Biochemist: What surface does the binder cover on this dual OB domain-containing protein from an unclassified Synechococcus?

Structural biologist: Mainly exposed strands, with neighbouring loops and a helix. We are reading binding effects off predicted complexes, so structures and outcomes alike are computed, not measured.

Biochemist: The target, possibly a single domain, is MSYAKTIVCFANSRKMAGRCIAGKEWQNGEPGEWVRPVSSRPSHEVSEHERYYESGGDPELLDILCVSCDTPQPLPHQKENHVINPKHRWKKVGHLPWEDINSWLDNPENLWGTGESSYAGWNNRLSVGRESGVSLYLVPVEHLRLLVTRHQDTRILSVEYAASLYTRE

The starting minibinder, 67 residues long, is MSDLEFYLFLDLDDDDDGLTVTVLGRDGSETIHTRDLAGADSVRVEFTPPDADEPWFTVFPLNSRRR

Computed backbone of the complex, before any changes:
Amino acid sequence: MSYAKTIVCFANSRKMAGRCIAGKEWQNGEPGEWVRPVSSRPSHEVSEHERYYESGGDPELLDILCVSCDTPQPLPHQKENHVINPKHRWKKVGHLPWEDINSWLDNPENLWGTGESSYAGWNNRLSVGRESGVSLYLVPVEHLRLLVTRHQDTRILSVEYAASLYTRE
Amino acid sequence: MSDLEFYLFLDLDDDDDGLTVTVLGRDGSETIHTRDLAGADSVRVEFTPPDADEPWFTVFPLNSRRR
Repeated sequence: MSYAKTIVCFANSRKMAGRCIAGKEWQNGEPGEWVRPVSSRPSHEVSEHERYYESGGDPELLDILCVSCDTPQPLPHQKENHVINPKHRWKKVGHLPWEDINSWLDNPENLWGTGESSYAGWNNRLSVGRESGVSLYLVPVEHLRLLVTRHQDTRILSVEYAASLYTRE
Repeated sequence: MSDLEFYLFLDLDDDDDGLTVTVLGRDGSETIHTRDLAGADSVRVEFTPPDADEPWFTVFPLNSRRR
């Protein structure tokens, strides 16, 4: 029996030839749990045909959308998965104002467990098979750095993406 | 908190063997997929929440689950 999920879209990113879409359930204006509409294909990507709105157009971030689902499909690291019923078009039912995002944030104590690190968060690396059961976070941020490590022979190269790139926008 | 200039969305997607980092701003967003970081062995995502004394971080190995 198919069922509907109404979510605020917080994720819409490239995945294979399709998209990765996820959001938090809209419960009469209140945030609910994360929901990730997925296809039945091995990589779970959502095709244009599957996600295109009844009214026309592709989902955008902060859209409030209604998706018809066939069944939950939890994975150890992605418990939020629901398999899409492709017989029904997705419906755009609104758009979350920017000013309302603050009430939809997560408040985690760490990212993906505490690990063995001396900081909050993971032990400097995410280990295969150590799933926290949470794959998605929406959090407030004042500064972001991405440090990329590259191993050439026995050296580790680090490349920094400074959060200043994001504050200039 | 309601007046922040941007928010951070993080998605660890095992099907894609990577981390998606989205900076969500009022006038738009930017998305970084760690799988697009050619030649990288890992990425450290380090961010500072409002009013935090120090940054949080997590290190993600790249290309470990999917080829």

What does D27M+P50L do to the binder?

Structural biologist: Both sit in loops. Binder D27 has no lasting contact, while P50 rests on target P140 and E142. The predicted effect is negative. The mutant has no reliable pose, so its contacts cannot explain why, and the starting design remains the incumbent.

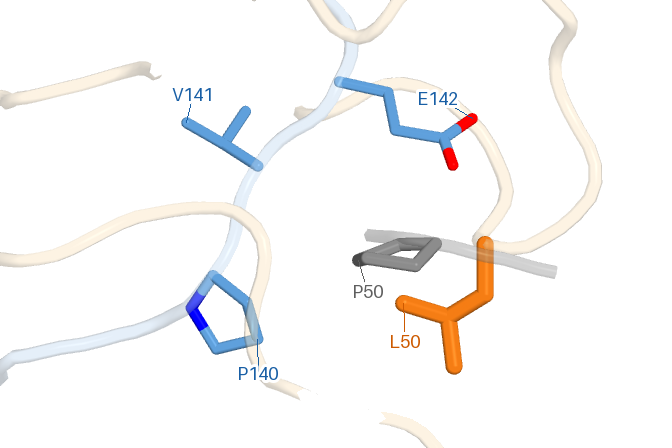
P50L overlaid on the earlier pose near target P140, V141 and E142, with the old side chain gray, the new one orange and target residues blue. Each close-up shows one of several predicted models, with close polar atoms joined by dashes; the text goes by what most predictions agree on, which may be fewer bonds.

Biochemist: What about L24F+D41N+S42H?

Structural biologist: Binder L24, on strand 2, touches target L61 and W98. On strand 4, D41 and S42 pair with the target's T149 backbone, and D41 also contacts R150 and H151. The combination is predicted to be harmless, without displacing the incumbent. Phenylalanine additionally reaches target L138, and the T149 pairing survives, presumably because it needs only backbone atoms.

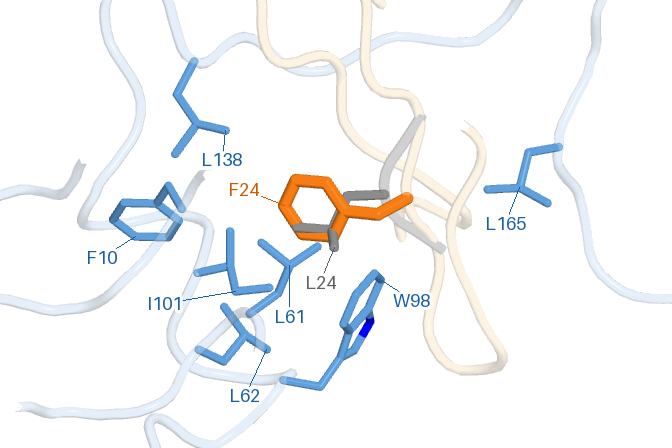
L24F among target L61, W98 and L138.

Biochemist: And F6M+F47I?

Structural biologist: The binder's loop residue F6 grazes target W98 and V141; F47, on strand 4, lies against L111, V139, V141 and L144. Computed binding goes up, making this the incumbent. M6 forms a backbone hydrogen bond with target V141 and nestles against Y161, A162, A163 and Y166, while I47 keeps only V141. Flexible methionine may fit where a rigid ring cannot, though either mutation could contribute.

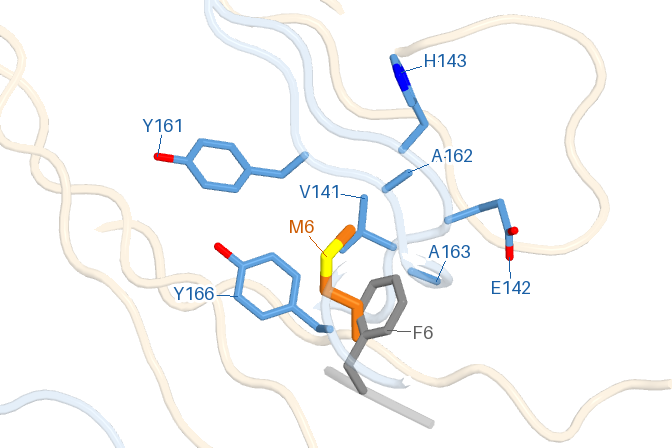
F6M beside target V141, Y161, A162, A163 and Y166.

Biochemist: How does L8V+F9V+P61Q fare?

Structural biologist: On binder strand 1, L8 pairs with target V139 and touches V141 and L144, while F9 contacts F10, L61 and L138. Binder P61 skims target L126. The set is predicted to be helpful and is carried forward. V8 keeps the pairing and V141, V9 keeps F10 and L138, and Q61 only brushes W122. Valine favors strands, which might steady this edge, but the credit is shared.

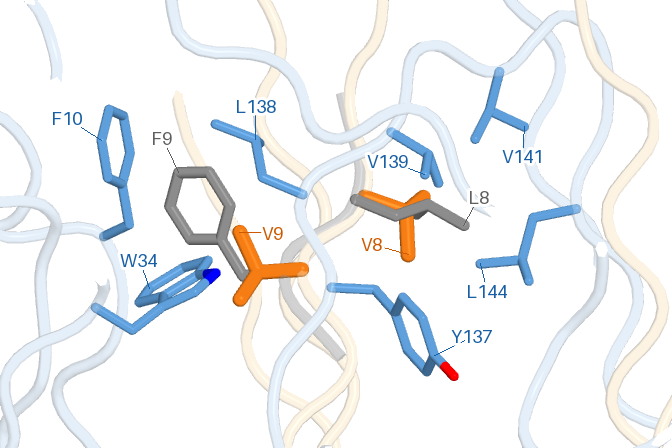
F9V and L8V facing target F10, L138, V139 and V141.

Biochemist: What happens with D3N+G18Q?

Structural biologist: Neither binder D3, in a loop, nor G18, on strand 2, holds a steady contact. The predicted effect is positive, so both mutations join the incumbent. N3 stays free, Q18 grazes target R14, and binder T20 now meets target S13. These modest changes hardly explain the gain.

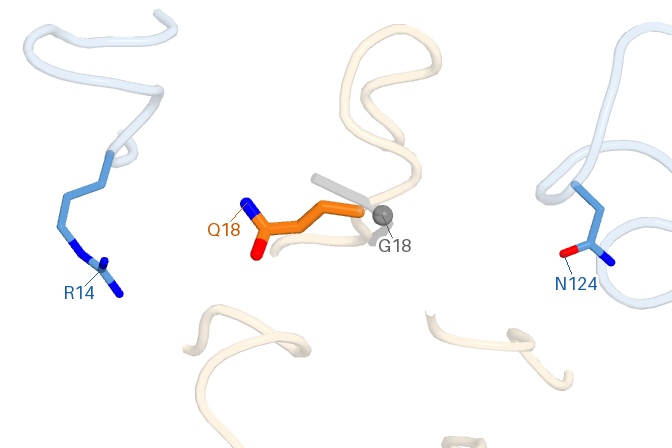
G18Q near target R14 and N124.

Biochemist: Where does D17K+R44M+T48I lead?

Structural biologist: Binder D17, on strand 2, makes no stable contact. On strand 4, R44 pairs with and leans on target L147, and T48 pairs with E142 and H143. Computed binding goes down; the incumbent stays. The pairing persists, K17 reaches target V128 and I48 rests on H143. Binder T20 loses target S13, but no cause is clear.

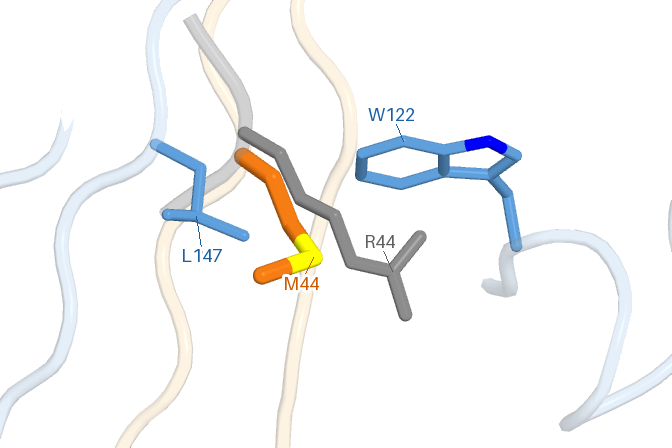
R44M beside target W122 and L147.

Biochemist: And M6F+L12P+I47F?

Structural biologist: Binder M6 contacts target V141, H143 and Y161 through A163, and I47 touches V141 and L144. L12, on strand 1, meets W112 and pairs with S135. This is predicted to be very harmful, and is dropped. F6 retains the V141 bond but lies only against A162, while F47 regains L111 and V139. P12 loses the S135 bond, plausibly because proline has no amide hydrogen. The restored phenylalanines may share the blame.

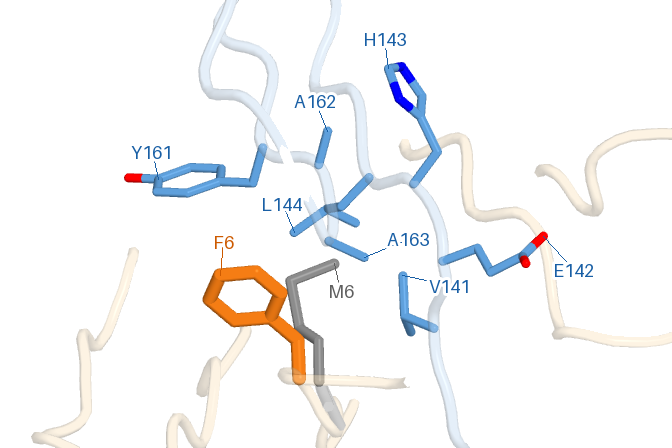
M6F near target V141, H143 and Y161 through A163.

Biochemist: What about V9Q+D16S?

Structural biologist: Binder V9 sits against target F10 and L138, and the loop residue D16 skims K15. Computed binding goes down sharply, so the incumbent stands. The pose shifts: Q9 barely reaches target L136, S16 is free, and binder D15 loses its salt bridge to target K15. A polar amide probably suits that hydrophobic patch poorly.

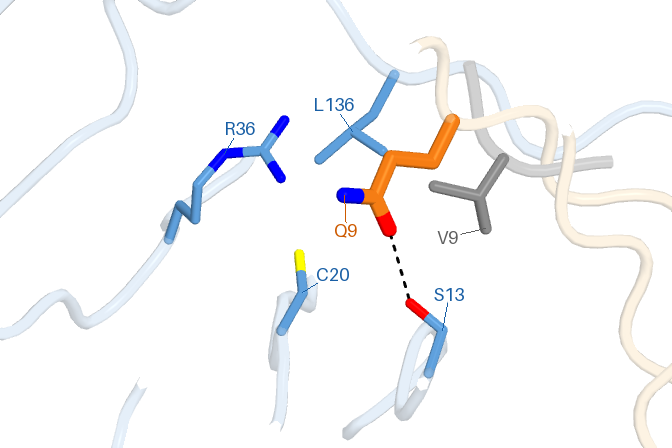
V9Q near target R36 and L136, with the old binder overlaid on the new pose.

Biochemist: And V9Q+R26A?

Structural biologist: Besides V9's hydrophobic contacts, this involves the binder's loop residue R26, which lies on target W98 and forms a salt bridge with E99. The predicted effect is strongly negative, and the mutant is discarded. Q9 touches only target A11; A26 keeps W98 but loses the bridge. Two large drops implicate glutamine at position 9, although it never appears alone.

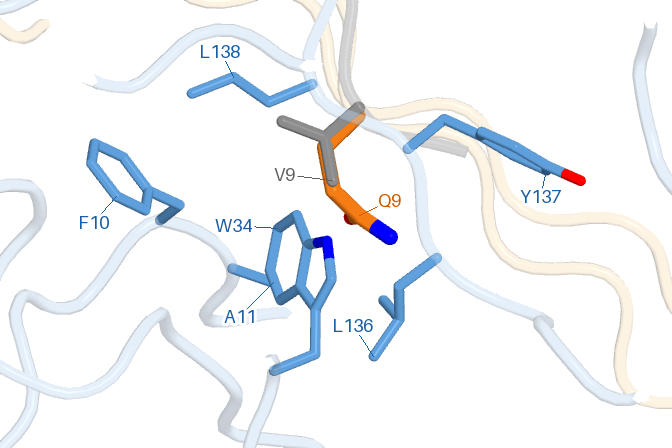
V9Q among target F10, A11 and L138.

Biochemist: What does Y7W+A38E do?

Structural biologist: Binder Y7, on strand 1, contacts target W98, I101, L105 and P140; A38, in a loop, grazes R150. Computed binding is essentially unchanged, as is the incumbent. W7 exchanges L105 for V139 and hydrogen-bonds to N102, while E38 makes a backbone hydrogen bond to R150. The site apparently has room for either aromatic ring.

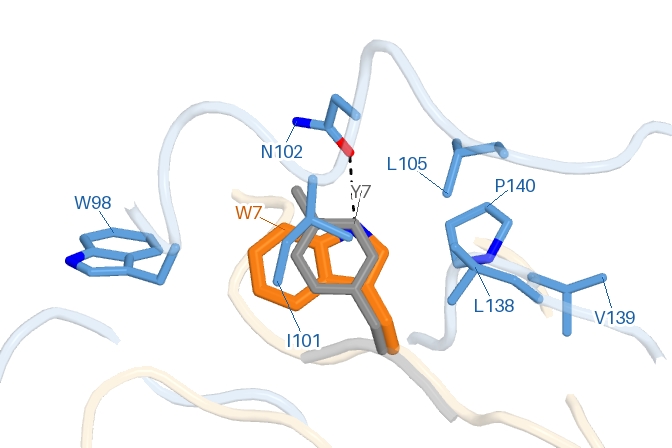
Y7W beside target W98, I101, N102 and P140.

Biochemist: How about D15M+E30L?

Structural biologist: Binder D15, in a loop, forms a salt bridge with target K15 and a hydrogen bond with H44. E30, on strand 3, hydrogen-bonds to Y161. The pair is predicted to be harmful and is not kept. M15 merely rests on target S43 and H44, L30 has no steady partner, and binder M6 loses some packing. Hydrocarbon-rich side chains cannot replace those polar bonds, which likely matters.

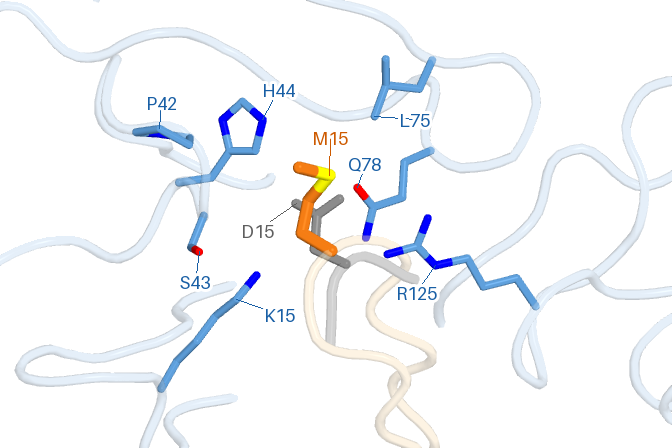
D15M near target K15, S43 and H44.

Biochemist: And D17F+I32S?

Structural biologist: Binder D17 is unengaged, while I32, on strand 3, touches target L146 and Y161. The predicted effect is negative, leaving the incumbent in place. F17 finds no partner, and S32 only brushes target N12 and S13. Serine is probably too small and polar to cover the patch isoleucine occupied.

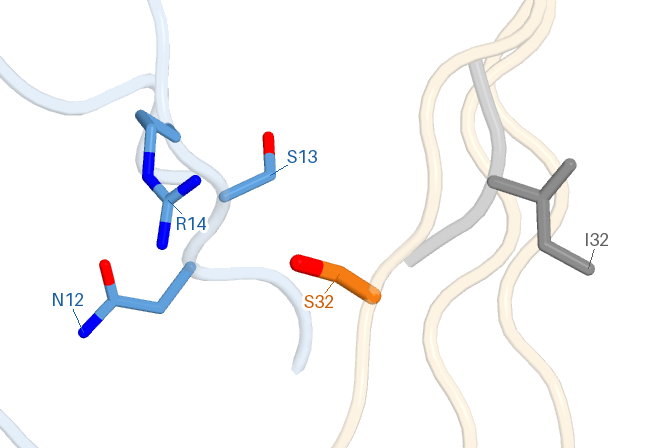
I32S near target N12, S13 and R14, with the old binder overlaid on the new pose.

Biochemist: What comes of Y7W+E46Y?

Structural biologist: Binder Y7 lies by target W98 and P140. E46, on strand 4, has both backbone pairing and a salt bridge with target R145. Computed binding goes down, so neither mutation is adopted. W7 keeps tyrosine's partners; Y46 keeps the pairing and reaches L147, but loses the bridge. Since W7 seemed tolerated earlier, the missing charge is the likelier cause.

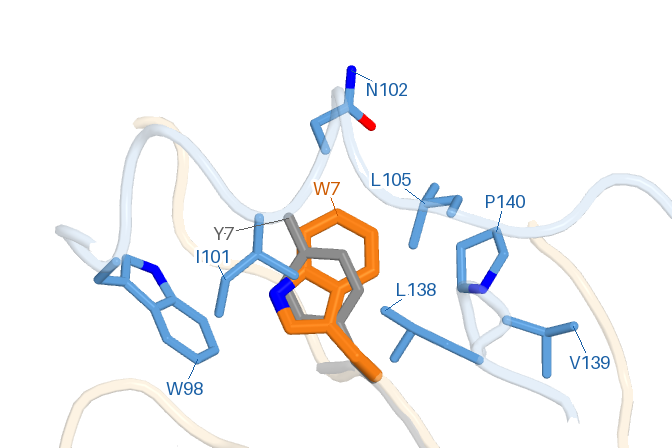
Y7W among target W98, I101, L105 and P140.

Biochemist: What about P50L+F60T?

Structural biologist: Binder P50 now rests on target P140 and V141, and F60, on strand 5, on W112. The combination is predicted to be harmful, and the incumbent holds. L50 only skims E142, while T60 leaves W112 and pairs with the backbone of N124 and L126. Those bonds apparently fail to repay the lost packing.

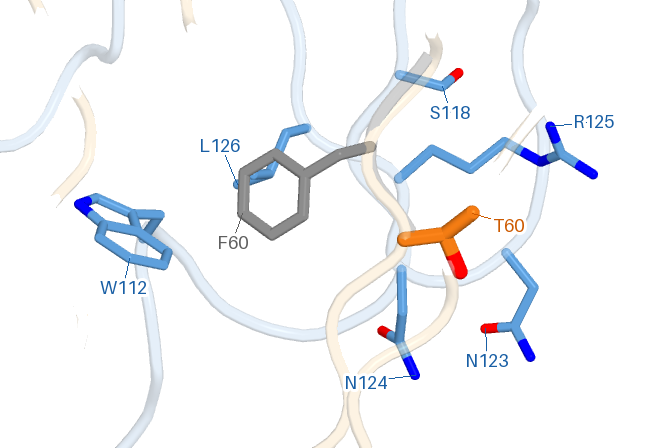
F60T near target W112, N124 and L126.

Biochemist: And L10A+D17S?

Structural biologist: Binder L10, on strand 1, touches target L111, W112 and Y137, and pairs with Y137. D17 has no regular partner. Computed binding goes down, and the mutant is set aside. S17 is also free; A10 retains the pairing but touches only W112, probably leaving this hydrophobic site underfilled.

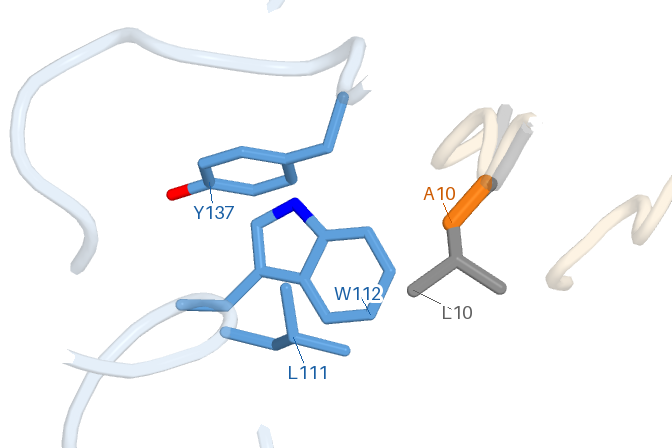
L10A facing target L111, W112 and Y137.

Biochemist: How does L12K+P50N fare?

Structural biologist: Binder L12 contacts target W112 and S135, and P50 covers P140 and V141. The predicted effect is negative, so the incumbent remains. K12 keeps its backbone bond and extends to target N123 and N124, while N50 barely meets V141 and E142. Losing proline's packing, or placing a charge beside tryptophan, could be responsible.

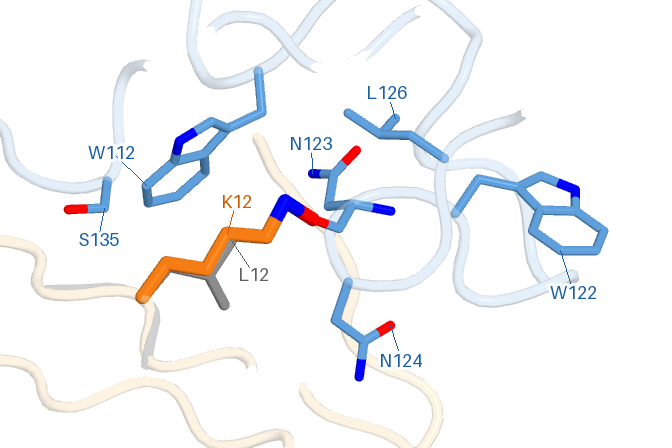
L12K near target W112, N123, N124 and S135.

Biochemist: Which design is best overall?

Structural biologist: The one carrying D3N+F6M+L8V+F9V+G18Q+F47I+P61Q. Its modelled interface is confident, and its computed binding is far above the starting design's.

Its sequence is MSNLEMYVVLDLDDDDDQLTVTVLGRDGSETIHTRDLAGADSVRVEITPPDADEPWFTVFQLNSRRR

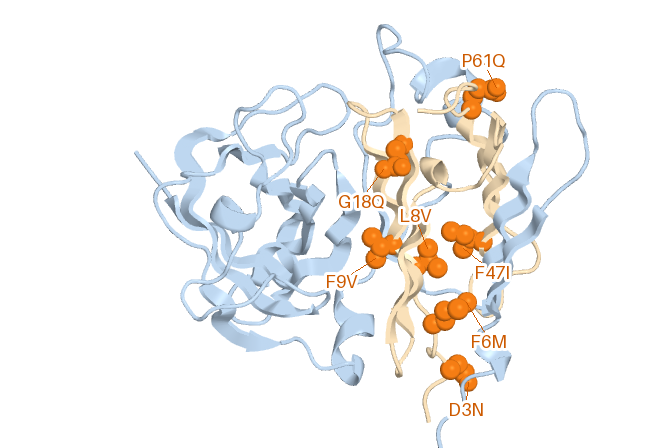
The final complex, with the target pale blue, the binder pale orange and side chains that differ from the start as orange spheres.

Biochemist: So what does this target want from a binder?

Structural biologist: The predictions favor two binder strands pairing along the target's backbone, one from S135 to V141 and the other from E142 to T149. Around them, they favor hydrophobic binder residues: methionine at 6, an aromatic at 7, valines at 8 and 9, leucines at 10 and 12, isoleucines at 32 and 47, proline at 50 and phenylalanine at 60. They also favor keeping binder D15, R26, E30 and E46 opposite target K15, E99, Y161 and R145.

Because mutations came in groups, each preference is an inference. The predictions argue most strongly against glutamine at binder position 9, and against proline at 12 combined with phenylalanines at 6 and 47. They also discourage shrinking hydrophobic anchors or trading salt bridges for bulk.